The target was the DBINO domain of the chromatin-remodeling ATPase INO80 from Schizosaccharomyces pombe.

Target sequence: VIKEIARKEIPRVYKIIQQNQYNRSTNARKTSQLCGREARRWQFRTIKNNKDMQTKAKRAMRETMVFWKRNERVERDLRKKAEREALDRAKKEEELRESRRQARKLDFLITQTELYSHFVGRKMDR

Starting minibinder: SVEVLKELLAVIKKNRKKFKKRMKTALDLLKQAGNSPDTIRAAEDLFKDLMADFDRRIARTEEEIAEAEA

Folding the sequences together gives this model.
């Protein structure tokens, strides 16, 4: 959904921005014909300034979308890292539980063997 | 891993704040350039959808942290 919105809306907004610039430029030229040569020089500066502002706006829109796309990628990578670490922790925890289980079995067997050796050793002593 | 999920949540919130600042700057420039209400509304609708996406990601991550702590 967000990929489709970015794909569709960026070109649409760009087209709208271009049309507004063209219309404004046309209206400014009609006004200049009424004021003579100094008005034409003044209108040329106005038309240029409006075009420069539209360029700044287009760049800001594009940079905002690039920022959003980059952060989506970074977030995705961090989530994959979290998934890997959760799986590794679960695996290590299961291995530790099994190791503790085996250690308890060994301790039980050693205790039984030590008790047997103690009783057998007492019988062999004189 | 709760610590990595909390790090992820902090990153999403930080990037949401940065994105909000960037989108306001872009909208201000569109208005200063004299764009039509239709153009400004189209940009606002786009940014509203992207902000909603940030909010959904935050909510999802908060749920994952709560499940991991339970």

Nothing here was measured in a lab: all structures and binding effects are computational predictions.

In the first round's L29I and T61D variant, predicted recognition of the target was about the same. Leu29 had touched the target's Ala57, and isoleucine also reached Lys56 and Ala60. Aspartate turned Thr61's hydrogen bond with target Arg79 into a salt bridge. Neither mutation was kept.

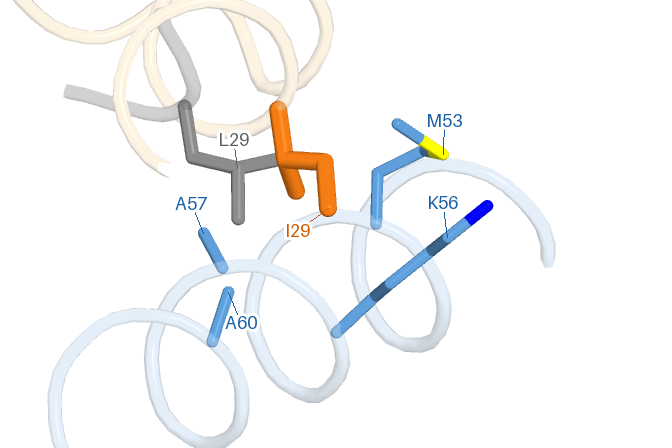
L29I beside target Lys56, Ala57 and Ala60, with the old side chain gray, the new one orange and target residues blue. Each close-up shows one of several predicted models, with close polar atoms joined by dashes; the text follows the consensus of the predictions, so the two can differ.

Round two tried L29R and N35L, and there was reason to expect weaker binding. It put a charge where leucine had met target Ala57 and removed the amide that could hydrogen-bond to target Gln54. Either might have hurt, but the binder could not be placed reliably enough to tell.

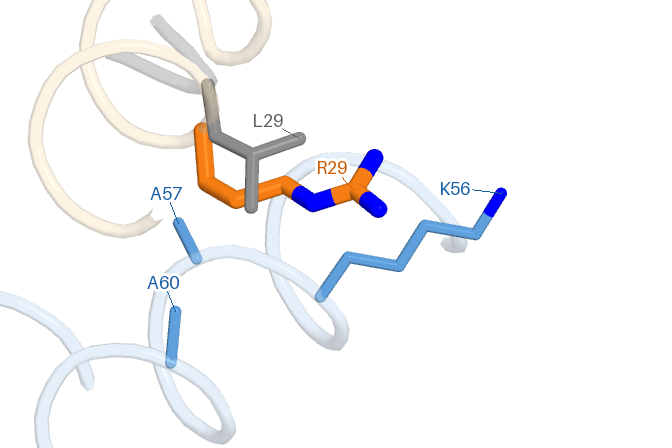
L29R near target Lys56, Ala57 and Ala60, with the old binder laid onto the new pose.

K18E with K31R probably made no difference to binding. Glutamate lay against target Phe67 as lysine had, suggesting that this contact relied on the side chain's carbons more than its charge. Binder position 31 had no lasting contact with the target either way.

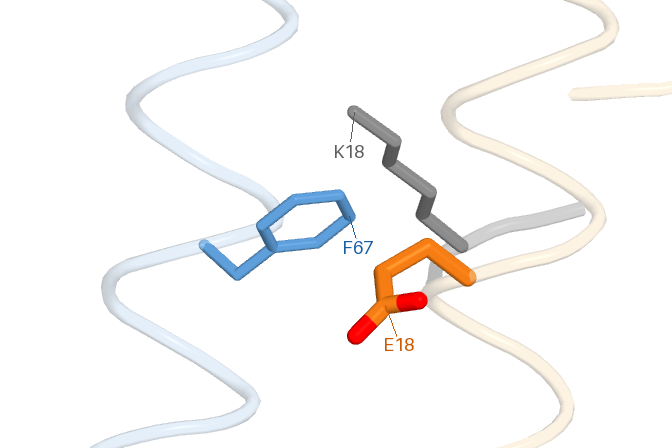
K18E beside target Phe67.

T39K with L50N was predicted to reduce affinity. The binder's Thr39 had no steady partner on the target, whereas Leu50 had nestled against target Met65 and Trp68. Making that greasy contact polar seemed the likelier cause, though the new binding arrangement was uncertain.

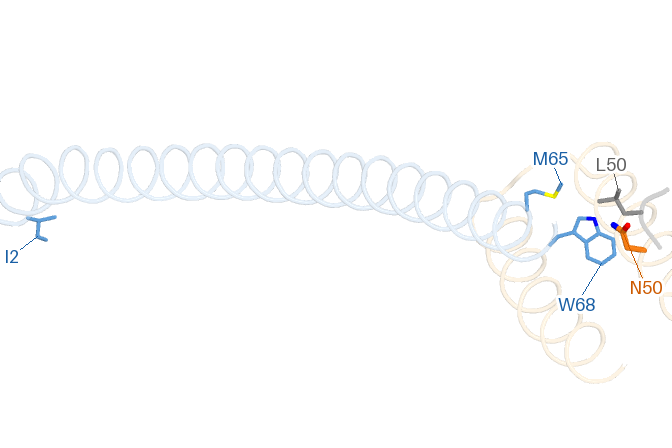
L50N near target Met65 and Trp68.

S1R with N15Y fell into the class of compromised predicted affinity. The binder's Ser1 had only grazed the target, while Asn15 had hydrogen-bonded to target Asn71. A bulky tyrosine may not have fitted there, but no dependable structure emerged to show it.

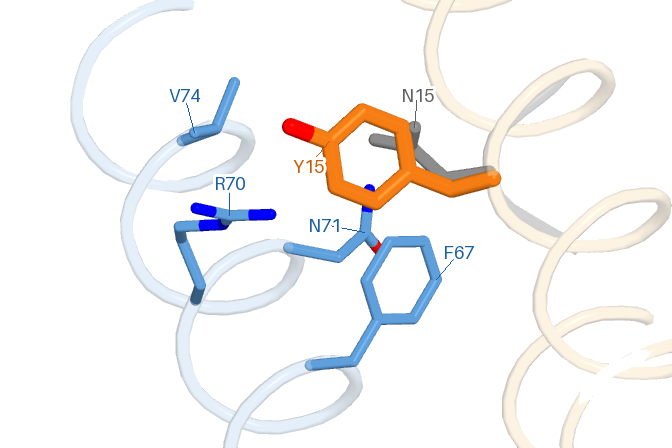
N15Y among target Phe67, Arg70, Asn71 and Val74.

The computed outcome of T39A with L50N was a less stable complex, again with no clear binding arrangement. Position 39 had now taken two very different residues with the same result, casting suspicion on the shared loss of the binder's Leu50.

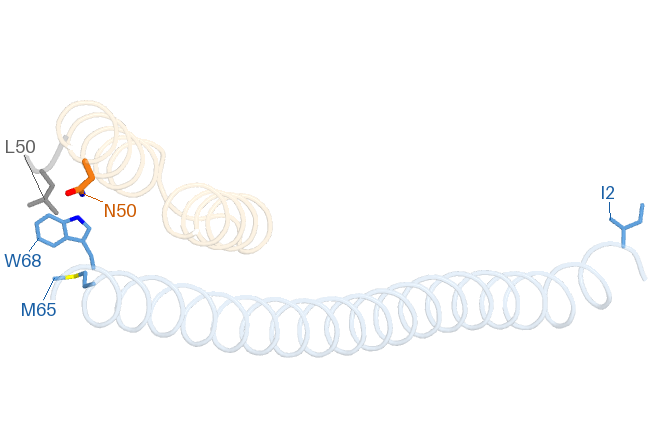
L50N beside target Ile2, Met65 and Trp68.

In the S1Y and F19Y variant, predicted recognition was far poorer. The binder's Phe19 had sat among target Thr64, Phe67 and Trp68, where an added hydroxyl might have been hard to accommodate. Without a trustworthy model, the blame could not be divided between the tyrosines. The starting sequence remained the best design so far.

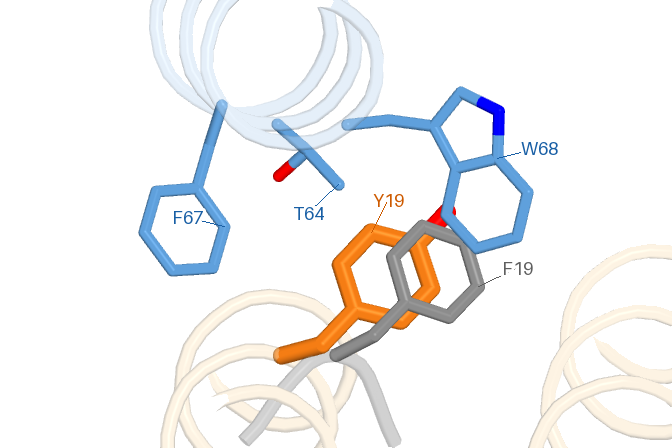
F19Y among target Thr64, Phe67 and Trp68.

Round eight brought L5F and E64D, and with them reason to expect stronger binding. Leu5, early in the binder's first helix, had hardly reached target Ala82, and the larger phenylalanine rested against it. On the second helix, the shorter Asp64 preserved the salt bridge to target Arg79. Better coverage of the small alanine was a plausible explanation, though neither mutation was tested alone. Both were carried forward.

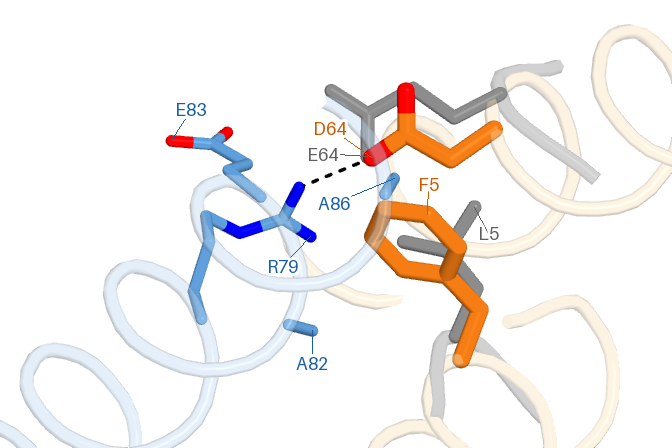
L5F and E64D with target Arg79, Ala82, Glu83 and Ala86.

Added to that design, F19Y and A26L probably impaired binding severely. The binder's Ala26 had fitted against target Ala60 and Met61, so leucine may have crowded the helices. F19Y had now featured in two large setbacks, although neither yielded a reliable structure to explain why.

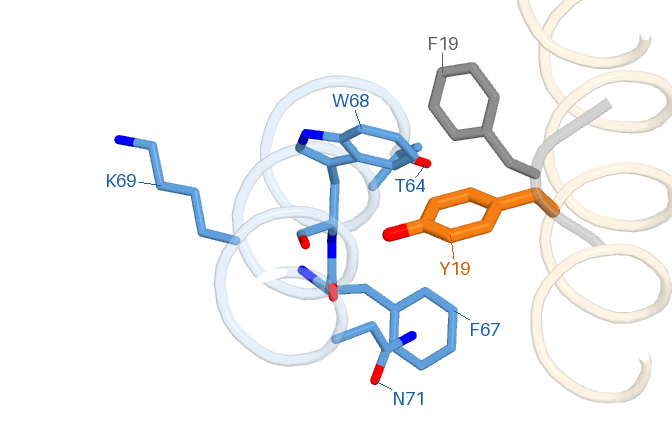
F19Y near target Thr64, Phe67, Trp68 and Asn71.

F54N with T61H came out as affinity-neutral in the predictions. Asn54 still touched target Trp68, hinting that the phenylalanine ring was dispensable. His61 hydrogen-bonded to target Arg79, as threonine had, and also to Glu75, but the binder's Asn15 lost its own bond to that glutamate. The pair was set aside.

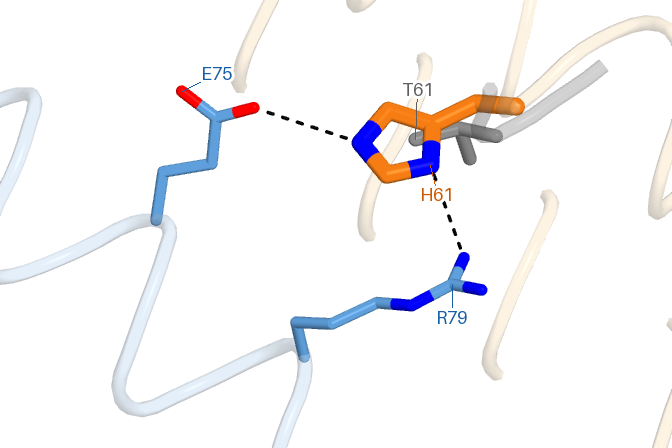
T61H with target Glu75 and Arg79.

For A26I with L46F, predicted affinity was essentially unaltered. Ile26 kept alanine's contacts with target Ala60 and Met61, so this site could evidently take some bulk. Phe46 found no steady target partner, having replaced a leucine that touched target Glu9. The best design so far stood.

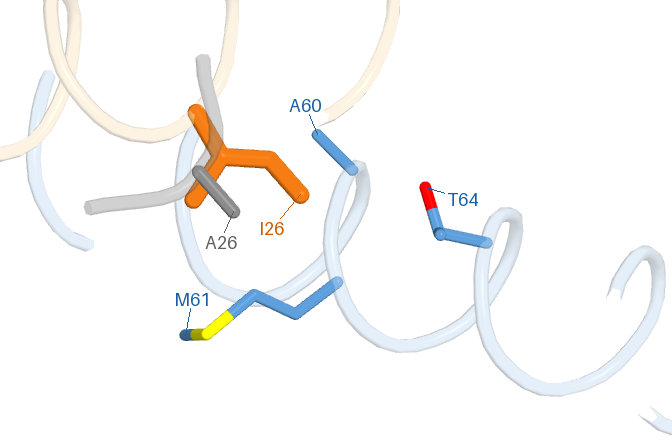
A26I beside target Ala60, Met61 and Thr64.

Together, L50N and F54A slightly stabilized the modelled complex, and both were kept. Asn50 gave up leucine's contact with target Met65 but hydrogen-bonded to Trp68, which Ala54 still touched. The binder's Met23 also came against target Met61 and Thr64. L50N had appeared in two losing variants that retained Phe54, so removing the ring one helical turn away may have let asparagine settle, though the designs differed elsewhere too.

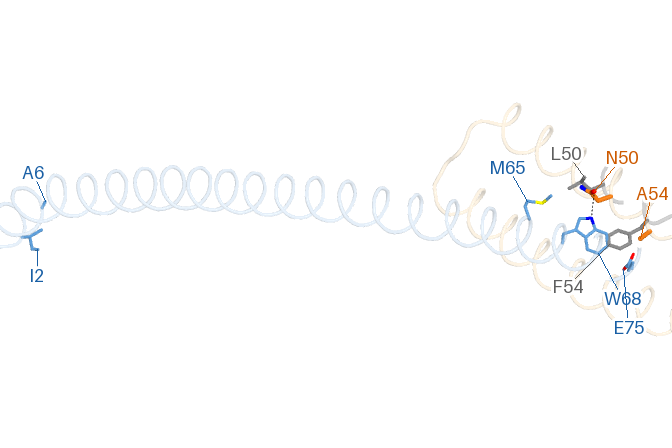
L50N and F54A with target Met65, Trp68 and Glu75.

In the V4T and F19Y variant, predicted recognition was better, making it the best design so far. Threonine, shaped much like valine, kept the contacts with target Lys81 and Ala82 and added a hydrogen bond to Glu85. Tyr19 held on to target Thr64 and Trp68 and regained Phe67, which Phe19 had lost in the previous round. The smaller residues at binder positions 50 and 54 may have made room for tyrosine, but its contribution could not be separated from threonine's.

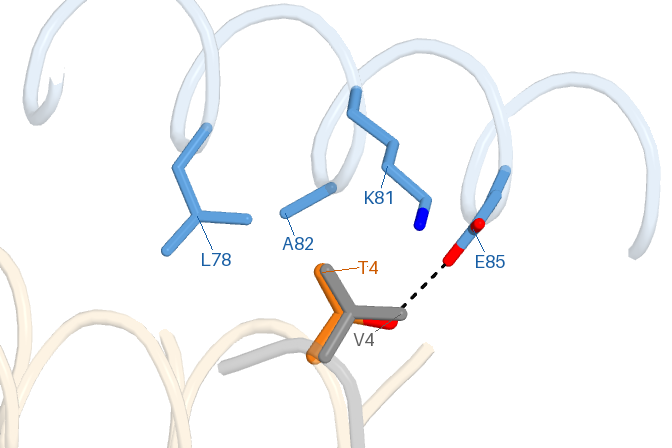
V4T among target Leu78, Lys81, Ala82 and Glu85.

With E7Y and A26I, there was reason to expect slightly weaker binding. Tyr7 leaned on target Leu78 as glutamate had, and Ile26 added target Thr64 to alanine's contacts. However, the binder's Tyr19 lost target Phe67, and its Met23 lost target Met61. Isoleucine, tolerated earlier, may have nudged its neighbours here, or Tyr7 may have been responsible.

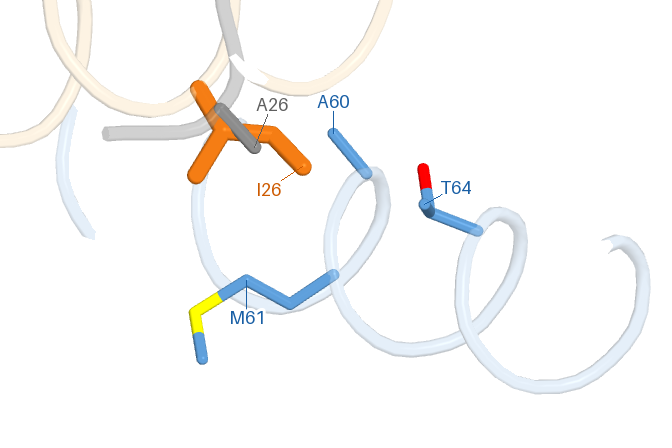
A26I near target Ala60, Met61 and Thor64.

S1Y with Y19V probably impaired binding. Tyr1 extended serine's contact with target Glu85 to Ala86 and Arg89, but Val19 no longer reached target Thr64. Extra contact at the binder's tip apparently could not make up for an aromatic ring in the middle of the interface.

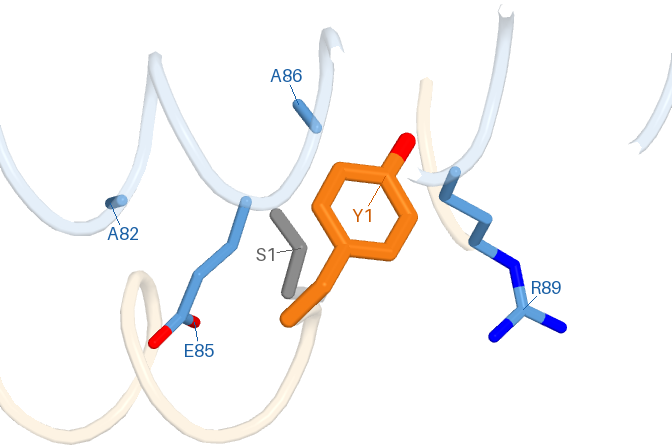
S1Y beside target Glu85, Ala86 and Arg89.

The predicted outcome of S1K with M23L was a destabilized complex. Ser1 had rested on target Glu85, which lysine only brushed despite its opposite charge. Leu23 kept target Thr64 but lost Met61, perhaps because it lacked methionine's flexible reach. This pair was dropped too.

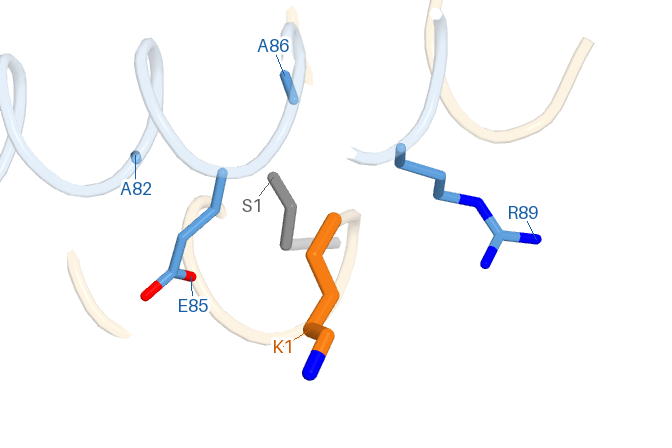
S1K near target Glu85, Ala86 and Arg89.

The overall best came from round thirteen and carried V4T, L5F, F19Y, L50N, F54A and E64D. It was predicted to bind far better than the starting design, with moderate confidence in its modelled interface.

Final sequence: SVETFKELLAVIKKNRKKYKKRMKTALDLLKQAGNSPDTIRAAEDLFKDNMADADRRIARTEEDIAEAEA

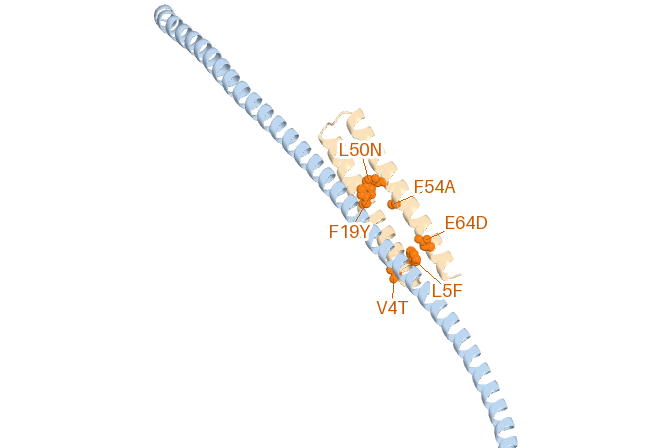
The final complex, with the target pale blue, the binder pale orange and side chains that differ from the start as orange spheres.

Overall, the predictions favored a largely nonpolar stripe along the binder's first helix. At its centre, an aromatic residue at position 19 met target Thr64, Phe67 and Trp68. On one side, Met23, Ala26, Leu29 and Leu30 covered the target around Ala57 and Met61. On the other, Phe5, Leu8 and Val11 covered the target around Leu78 and Ala82. Polar partners framed this stripe: Thr4 for target Glu85, Asn15 for target Asn71 and Glu75, and Asn35 for target Gln54. The second helix supplied Arg57 for target Glu72 and Glu75, plus a hydrogen-bonding residue at 61 and an acid at 64 for target Arg79.

Around target Trp68, the predictions favored Tyr19, Asn50 and Ala54 as a set, and argued against introducing either of the first two while Phe54 remained. Other mutations to avoid, with the caveat that each was tested with a partner, were valine at 19, leucine at 23 or 35, arginine at 29, tyrosine at 15 and large side chains at position 1.